# Designing a nanobody against an L,D-transpeptidase

An arginine on a loop of the target, an L,D-transpeptidase from Hyphomicrobiales, meets acidic, polar and oily side chains of the starting nanobody all at once. Every structure and every change in binding described here is a computer prediction, with no experimental observation behind it.

Target sequence: MVHWRKLIAASLTTLGLTFNANAAILAKIDLNDQEMQVFVDGKLRHTWSIASGRRGYETPTGSYRPQRLEREWYSRQYDDAPMPYSVFFSGGYAIHGGYGRMGRPASHGCVRLNTTNAARFYALVAEHGPRHTRIVIDE

Starting nanobody: EVQLQASGGGLVQAGGSLRLSCAASRSISELLDMGWYRQAPGKQRELVASIFSGDFTAYPDSVKGRFAISRDNAENTVYLQMNSLKPEDTAVYYCNTLDRKGKSFWGQGTQVTVSS

Computed backbone of the complex, before any changes:
């Protein structure tokens, strides 16, 4: 054996389980650079400018999983501002779409993307499943 | 800035199927997504299907496995295939898209009635 046979069997099983979309989705958010990188199956697929929480409304650092997906959401705290393609990761904090300047902290704590990029991230999470997605927010 | 036309509703017996269509005034390949909503009398409108660029799709549990959204870019049309219909699927069905600011644009509704 025959060690190669066990490795081959394990490899075939893993390949069979991952052939279609069992990619780990990793979103790495850098608050200092105001940038989000999205990895699919360990390969960098997107690099996007963001707007995170401004002074006094800091976006919480940490490692999260998506908790709730909302294609349409309106912020009751902020004049029913639209939050299209919301991916909630911790309580009321979400990665979502919006209009306005990216590349500097400007939000009330959420991670804002332009709506095109938010739709892409939302679709990746919806297709692969929240359990296969990790969101890491660091300075 | 986009106009949507939903059609294909009708009366069907429980267990039956219907296919709804939503024609868009702009190329659907340029839209971020298209969604189907339904609203039953006295109830709030609910999302039942979404299709995104790249043909990614999403459904709530209430219709998952029974409804299928698809699109035909050449016909500028999005479809909702509804199978295994139940009386609780009775509603007016609307199609919808969002602009870059998150503002909704709606089509006129089409009535679906599922008899027991």
């Amino acid at each position: 054996m025959v060690h190669w046979r066990k490795l081959i069997a394990a490899s075939l099983t893993t390949l069979g389980l991952t052939f279609n979309a069992n990619a780990a989705i990793l979103a790495k958010i850098d608050l200092n650079d105001q940038e989000m990188q999205v990895f699919v199956d360990g390969k960098l697929r997107h690099t996007w400018s963001i707007a995170s929480g401004r002074r006094g409304y800091e976006t919480p650092t940490g490692s999260y999983r998506p908790q709730r997906l909302e294609r349409e959401w309106y912020s009751r705290q902020y004049d029913d501002a639209p939050m299209p393609y919301s991916v909630f990761f911790s309580g009321g904090y979400a990665i979502h779409g919006g209009y306005g300047r990216m590349g500097r902290p400007a939000s009330h704590g959420c991670v804002r993307l332009n709506t095109t990029n938010a739709a892409r991230f939302y679709a990746l999470v919806a297709e692969h499943g929240p359990r296969h997605t990790r969101i890491v927010i660091d300075e | 800035e986009v106009q949507l036309q939903a059609s294909g509703g009708g009366l069907v017996q429980a267990g039956g199927s219907l296919r709804l269509s939503c024609a868009a005034s702009r190329s659907i390949s340029e839209l971020l997504d298209m969604g189907w909503y339904r609203q039953a009398p006295g109830k709030q409108r609910e999302l039942v299907a979404s299709i995104f660029s790249g043909d990614f799709t999403a459904y709530p549990d209430s219709v998952k496995g029974r409804f299928a959204i698809s699109r035909d870019n050449a016909e500028n049309t999005v479809y909702l295939q509804m199978n295994s219909l139940k009386p609780e699927d009775t509603a007016v069905y609307y199609c919808n898209t969002l602009d870059r600011k998150g503002k909704s644009f709606w089509g006129q509704g089409t009535q679906v009635t599922v008899s027991s």

Residues are numbered sequentially along each chain, without an antibody numbering scheme. The arginine is the target's R71. It forms a salt bridge with the binder's D33, hydrogen-bonds to its Y37 and N96, and touches its L47 and L98. Nearby, the target's Y85 lies against the binder's L32, D33, F52 and L98, while CDR2 reaches a helical stretch of the target.

All substitutions are in the nanobody. Each design is made from, and compared with, the best one so far, called the parent.

## 1. What does L31F do in CDR1?

With L31F, the nanobody is expected to be a weaker binder. The leucine has no lasting contact with the target, and with phenylalanine the complex cannot be modelled reliably. No lost contact explains this, though a bulkier ring might disturb the loop. The starting nanobody remains the parent.

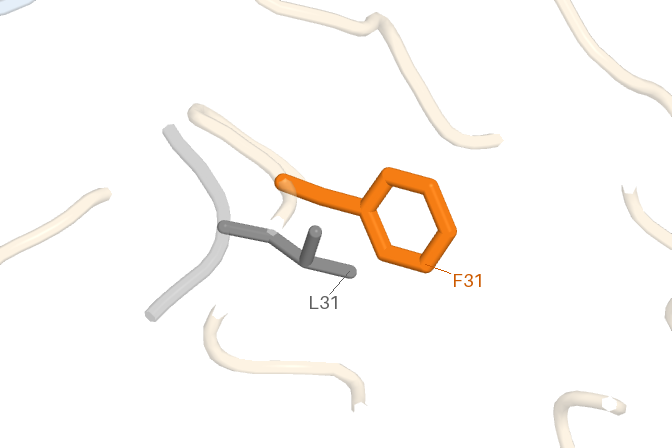
L31F, with no target residue near enough to draw; close-ups show the old side chain in gray, the new one in orange and target residues in blue. These views use one predicted model apiece and draw its polar contacts as dashes; the discussion ignores those that don't recur across predictions.

## 2. How does F56W fare in CDR2?

F56W ranks about level with the parent and is not kept. The phenylalanine rests on the target's L124 and E127. With tryptophan the nanobody docks differently: the larger ring lies against the target's L69, V125, A126, G129 and P130 and hydrogen-bonds to the backbone of A126. These new contacts bring no predicted gain.

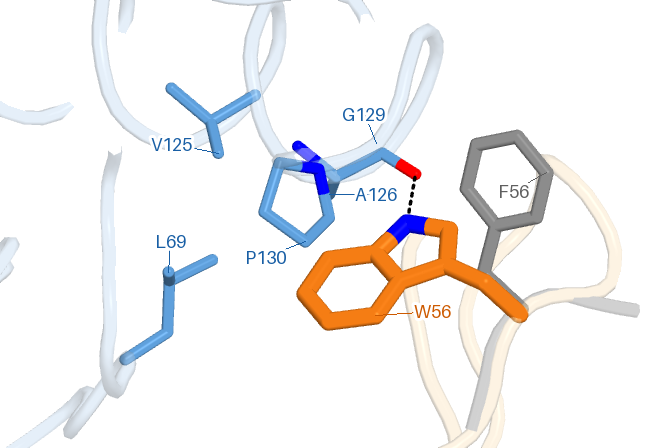
F56W near target L69, V125, A126, G129 and P130, with the old binder laid onto the new pose.

## 3. What follows from D33E in CDR1?

D33E is expected to be a far weaker binder, so the parent stays. The aspartate forms a salt bridge with the target's R71 and a hydrogen bond to its Y85, whereas the glutamate design has no dependable pose. The charge is unchanged, which suggests that reach matters: an extra carbon may carry the carboxylate past its partners.

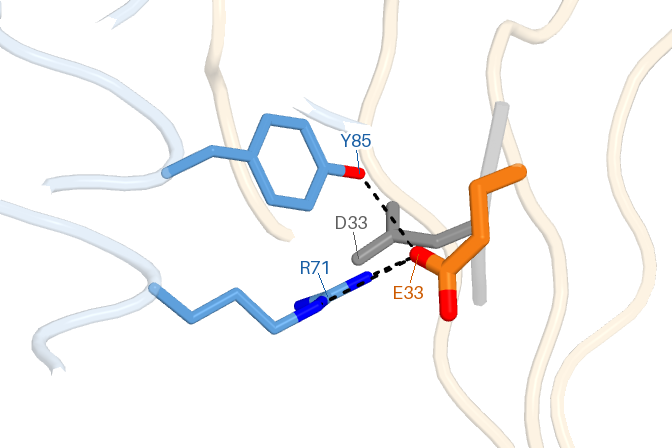
D33E beside target R71 and Y85.

## 4. What do E30S and G102F do together?

The pair ranks far higher and becomes the parent. Position 30 in CDR1 makes no stable target contact before or after. In CDR3, G102 only grazes the target's Y74, P82 and P84, but F102 nestles against its P82, P84, G98, Y99 and T115, with a backbone hydrogen bond to its Y74. Prolines and tyrosine offer good surfaces for an aromatic ring, making G102F the likelier cause, although neither substitution is tested alone.

The pose also shifts. The binder's F52 and F56 gain the target's A119, and the binder's K64 forms a salt bridge with target E127. Meanwhile the binder's L32, F52 and F56 lose touch with target T116, Y122 and E127, respectively.

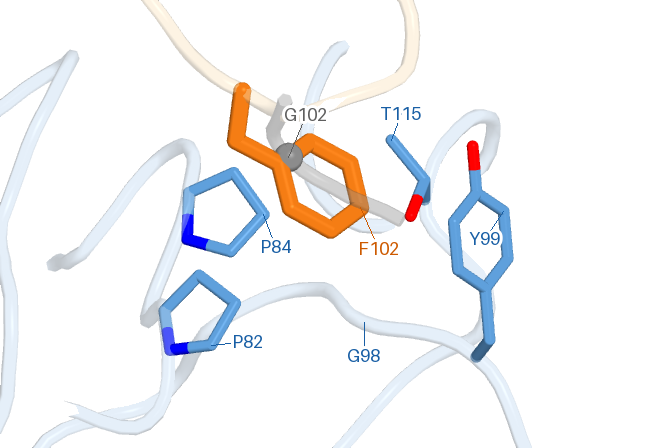
G102F among target P82, P84, G98, Y99 and T115.

## 5. What comes of S53G in CDR2?

S53G ranks lower and is dropped. Neither serine nor glycine holds a contact with the target, so the contacts leave the result unexplained. Glycine may loosen the loop that presents the binder's F52 and F56.

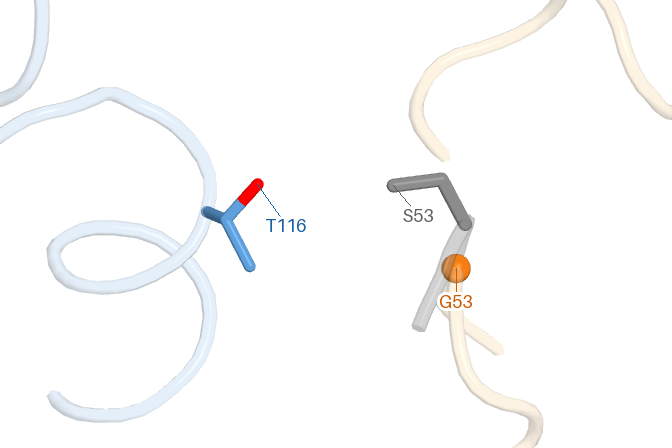
S53G near target T116.

## 6. How do L32V and F102A fare?

Together they are expected to make a much weaker binder, and the parent is unchanged. In the parent, L32 of CDR1 leans on the target's Y85 and T115, and F102 covers the patch around its P82 and P84. Shortening both leaves the docking uncertain. Lost hydrophobic contact is a plausible cause, but the cost cannot be divided between them.

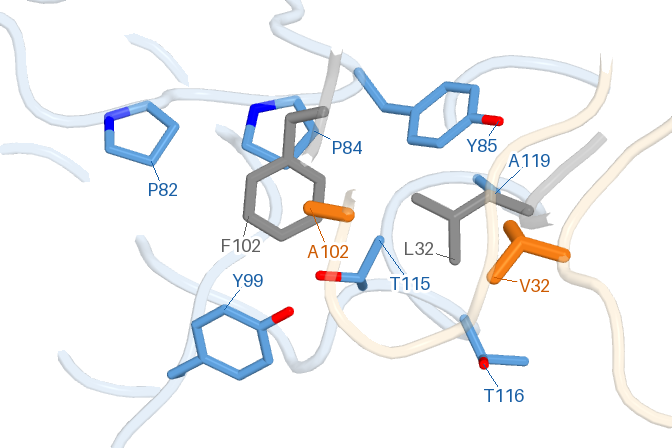
L32V and F102A with target P82, P84, Y85, Y99 and T115.

## 7. What happens with F52Y and Y59W in CDR2?

This design ranks below the parent and is set aside. Y52 keeps the phenylalanine's contacts with the target's Y85, A119 and A123. W59, however, loses the backbone hydrogen bond that Y59 makes to target E127, and in CDR3 the binder's S104 loses its hydrogen bonds to target E72. Those losses may explain the drop, though either substitution could be responsible.

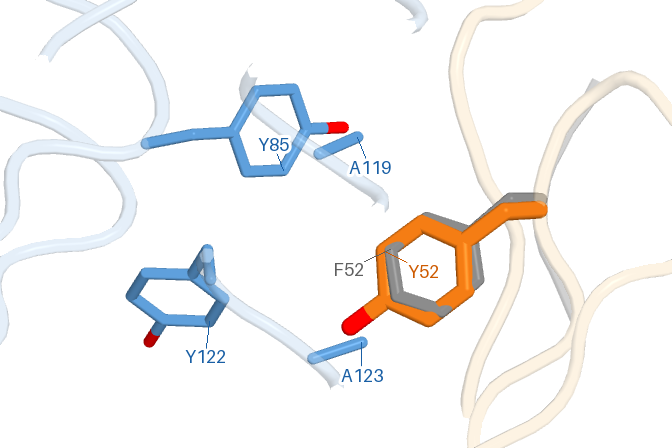
F52Y beside target Y85, A119, Y122 and A123.

## 8. Where do S53R and D99T lead?

The design with both is expected to be a stronger binder and takes over as parent. Neither position 53 in CDR2 nor position 99 in CDR3 contacts the target consistently, before or after, so direct contacts do not explain the gain. Both substitutions make the nanobody more positive, and either could alter a loop's shape, but their effects are not separated.

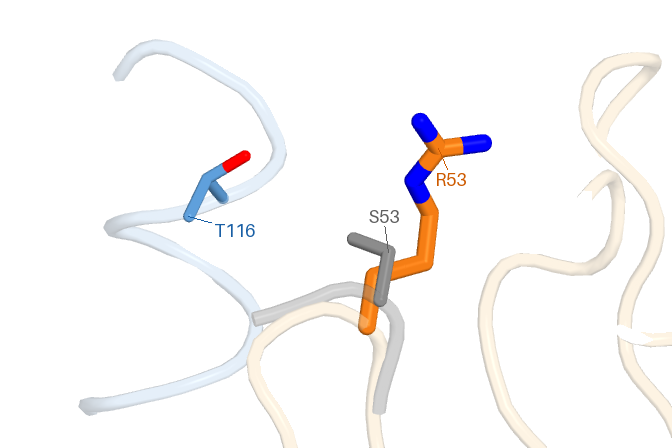
S53R near target T116.

## 9. What is the effect of S104H in CDR3?

S104H ranks far lower, leaving the parent in place. The serine hydrogen-bonds to the target's E72 through both side chain and backbone, while the histidine design finds no reliable placement. A small hydroxyl suits a close approach to a carboxylate, and a ring probably cannot keep that geometry.

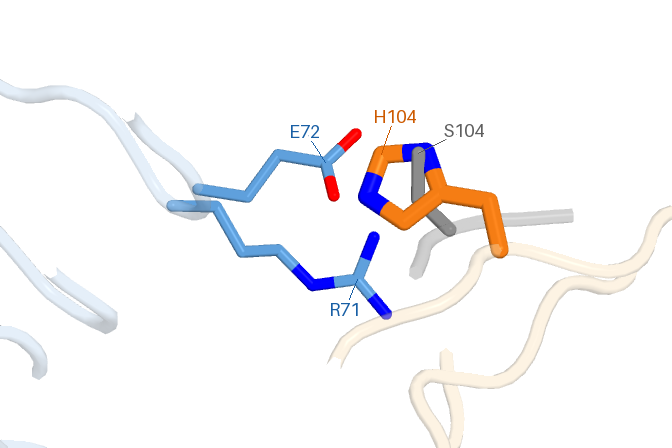
S104H beside target R71 and E72.

## 10. What do L32F and D33I do in CDR1?

A far weaker binder is expected from this pair, which is not kept. The parent's L32 touches the target's Y85, and its D33 bonds to target R71 and Y85. With the substitutions, the pose is uncertain. Isoleucine can form neither the salt bridge nor the side-chain hydrogen bond, a likely cost, and the larger ring at 32 may add crowding.

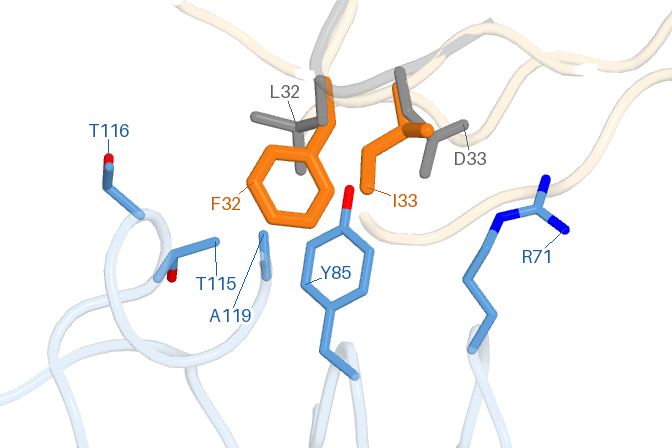
L32F and D33I near target R71, Y85 and T115, with the variant laid onto the earlier design's pose.

## 11. How does N96G fare at the base of CDR3?

N96G ranks higher and becomes the parent. The asparagine hydrogen-bonds to the target's R71, whereas glycine makes no lasting target contact, so that bond appears dispensable. R71 is still held by the binder's D33, Y37, T97 and L98. Removing the side chain may relieve crowding or let CDR3 settle, but the contacts alone do not account for the gain.

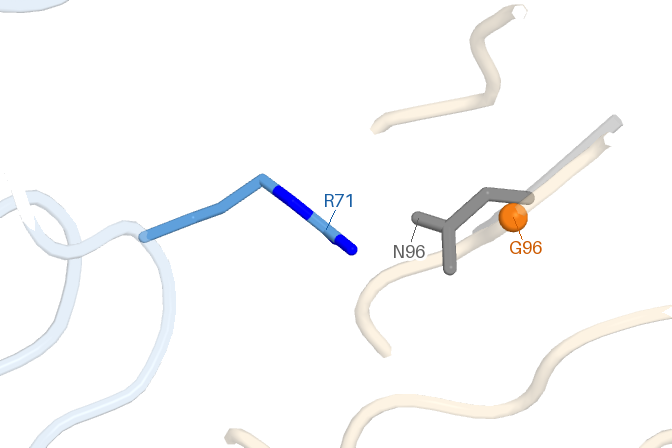
N96G beside target R71.

## 12. What comes of F102R and K103R in CDR3?

The two arginines rank far below the parent, which stays. F102 sits on the target's proline-rich patch, and K103 lies along the target's Y74 and hydrogen-bonds to it. The new design cannot be docked with any certainty. A charged group probably suits that patch poorly, although K103R may share the blame.

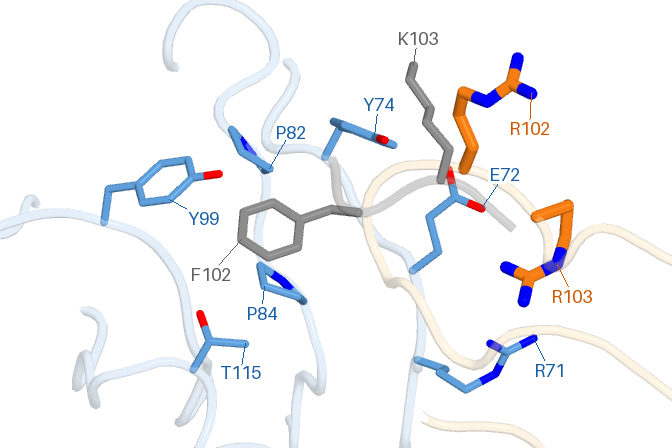
F102R and K103R near target Y74, P82, P84 and Y99, with the variant laid onto the earlier design's pose.

## 13. What follows from F52G and L98I?

This design is expected to be a far weaker binder and is discarded. The parent's F52 spans the target's Y85, A119, Y122 and A123, while its L98 in CDR3 rests against target R71 and Y85. No trustworthy pose remains. Glycine removes a whole ring and isoleucine branches closer to the backbone, so either could spoil the fit around Y85.

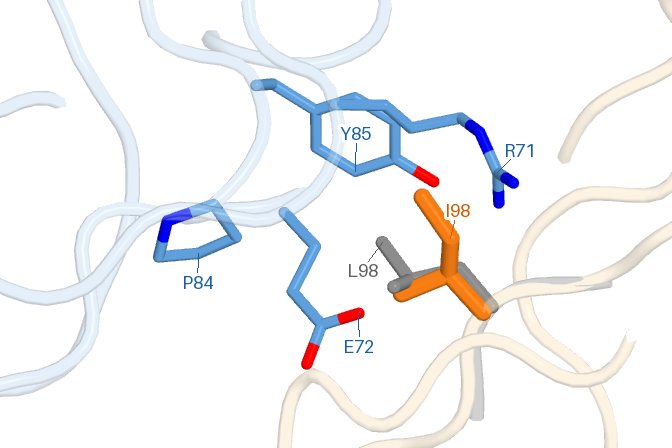
L98I near target R71, E72, P84 and Y85, with the variant laid onto the earlier design's pose.

## 14. How do F52Y and K103R fare together?

They rank much lower, so the parent stands. The nanobody adopts a different pose, with Y52 on the target's L69 and A126, away from the phenylalanine's site beside target Y85. R103 loses the lysine's hold on target Y74. Tyrosine at 52 stays in place in design 7, which casts suspicion on K103R, but the parents differ and neither substitution is isolated.

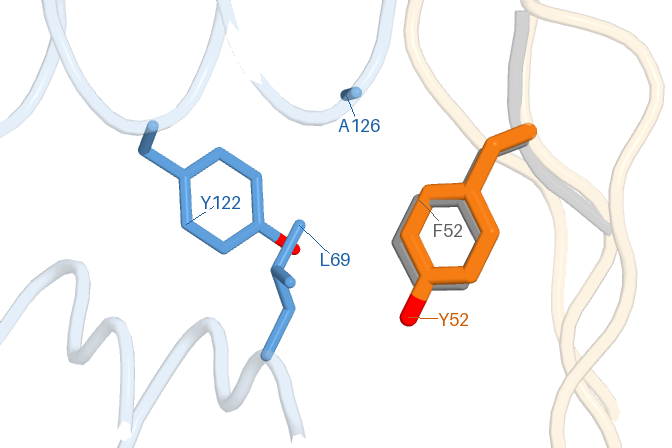
F52Y near target L69, Y122 and A126, with the old binder laid onto the new pose.

## 15. What does F56Y do in CDR2?

F56Y is expected to be a much weaker binder and is not carried forward. In this parent, F56 lies on the target's helix at A119, R120 and A123. Adding a hydroxyl leaves the complex without a dependable model. The contacts give no clear reason, and size alone seems insufficient, since tryptophan ranks level in design 2, albeit with another parent and pose.

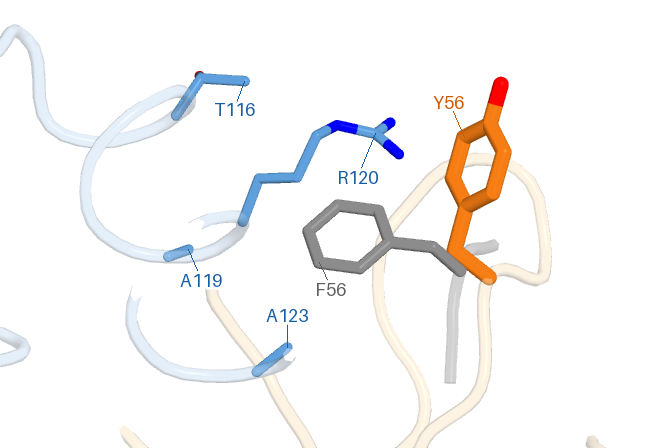
F56Y near target A119, R120 and A123, with the variant laid onto the earlier design's pose.

## 16. What happens with T97A and S104F in CDR3?

The pair ranks far lower, and the parent is retained. In a changed pose, A97 lacks the threonine's backbone hydrogen bond to the target's R71, and F104 leans on R71 while giving up the serine's bonds to target E72. As with histidine, a ring at 104 seems ill suited to E72, though T97A may contribute.

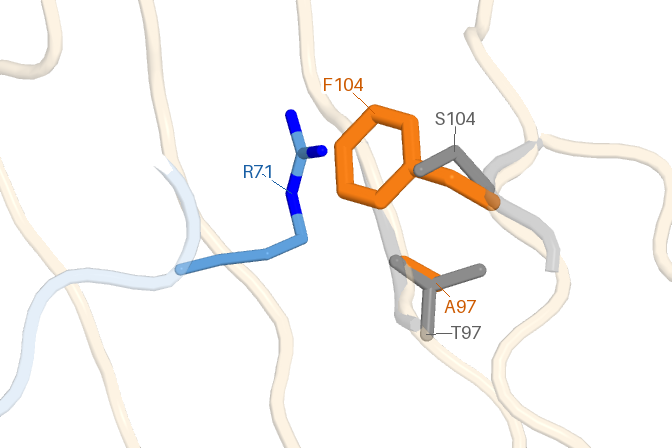
T97A and S104F near target R71, with the old binder laid onto the new pose.

## 17. Where do F52M and K103I lead?

The result is expected to be a far weaker binder, and the parent stays. F52 contacts the target's Y85 and neighboring helix, and K103 engages its Y74; with both replaced, the docking is unreliable. Methionine lacks the flat aromatic face and isoleucine lacks the lysine's hydrogen-bonding group, so either loss could matter.

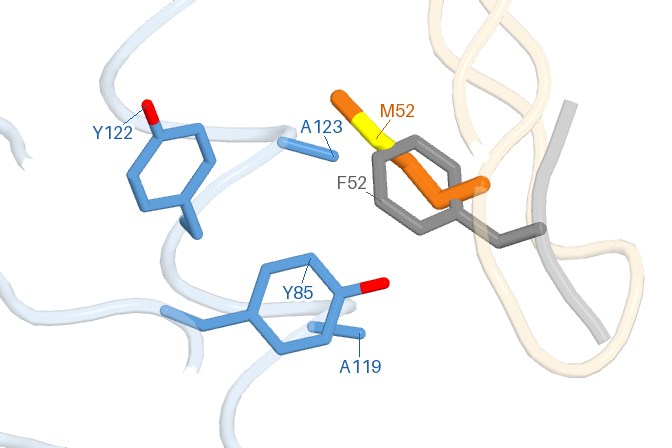
F52M beside target Y85, A119, Y122 and A123.

## The resulting nanobody

Design 11 is the best overall, carrying E30S, S53R, N96G, D99T and G102F. It ranks far higher than the start, and its interface is predicted with confidence.

Final sequence: EVQLQASGGGLVQAGGSLRLSCAASRSISSLLDMGWYRQAPGKQRELVASIFRGDFTAYPDSVKGRFAISRDNAENTVYLQMNSLKPEDTAVYYCGTLTRKFKSFWGQGTQVTVSS

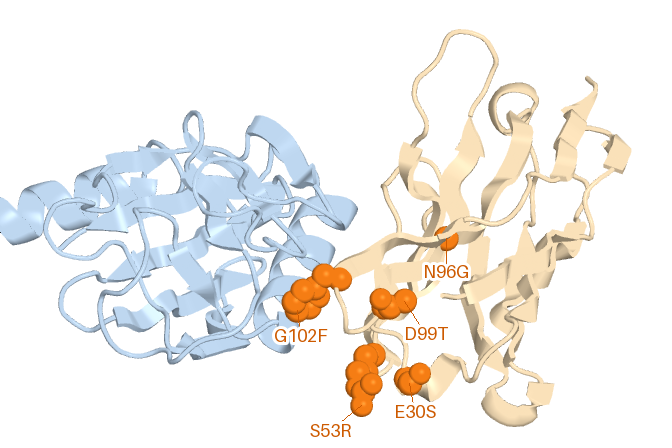
The final complex, with the target in pale blue, the binder in pale orange and the side chains that differ from the start as orange spheres.

## What this target wants from a binder

The predictions favor a short acid at binder position 33, paired with the target's R71 and Y85, and a small hydroxyl at 104 for the target's E72. They prefer glycine to asparagine at 96, even at the cost of a hydrogen bond.

On the nonpolar surfaces, they favor phenylalanine at binder position 102 against the target's P82, P84 and Y99, and at 52 and 56 along the helix bearing target A119 and A123. The best design also keeps leucines at 32 and 98 against target Y85, lysine at 103 on target Y74, and Y59 and K64 on target E127. Of these binder positions, only 56 is varied alone, so the other preferences are less certain.

The predictions argue against lengthening or removing the acid at 33, rings at 31 or 104, glycine at 53, tyrosine at 56, and small or charged residues at 102, with some of that evidence coming from paired substitutions. Even a conservative substitution can carry a large predicted cost on this surface.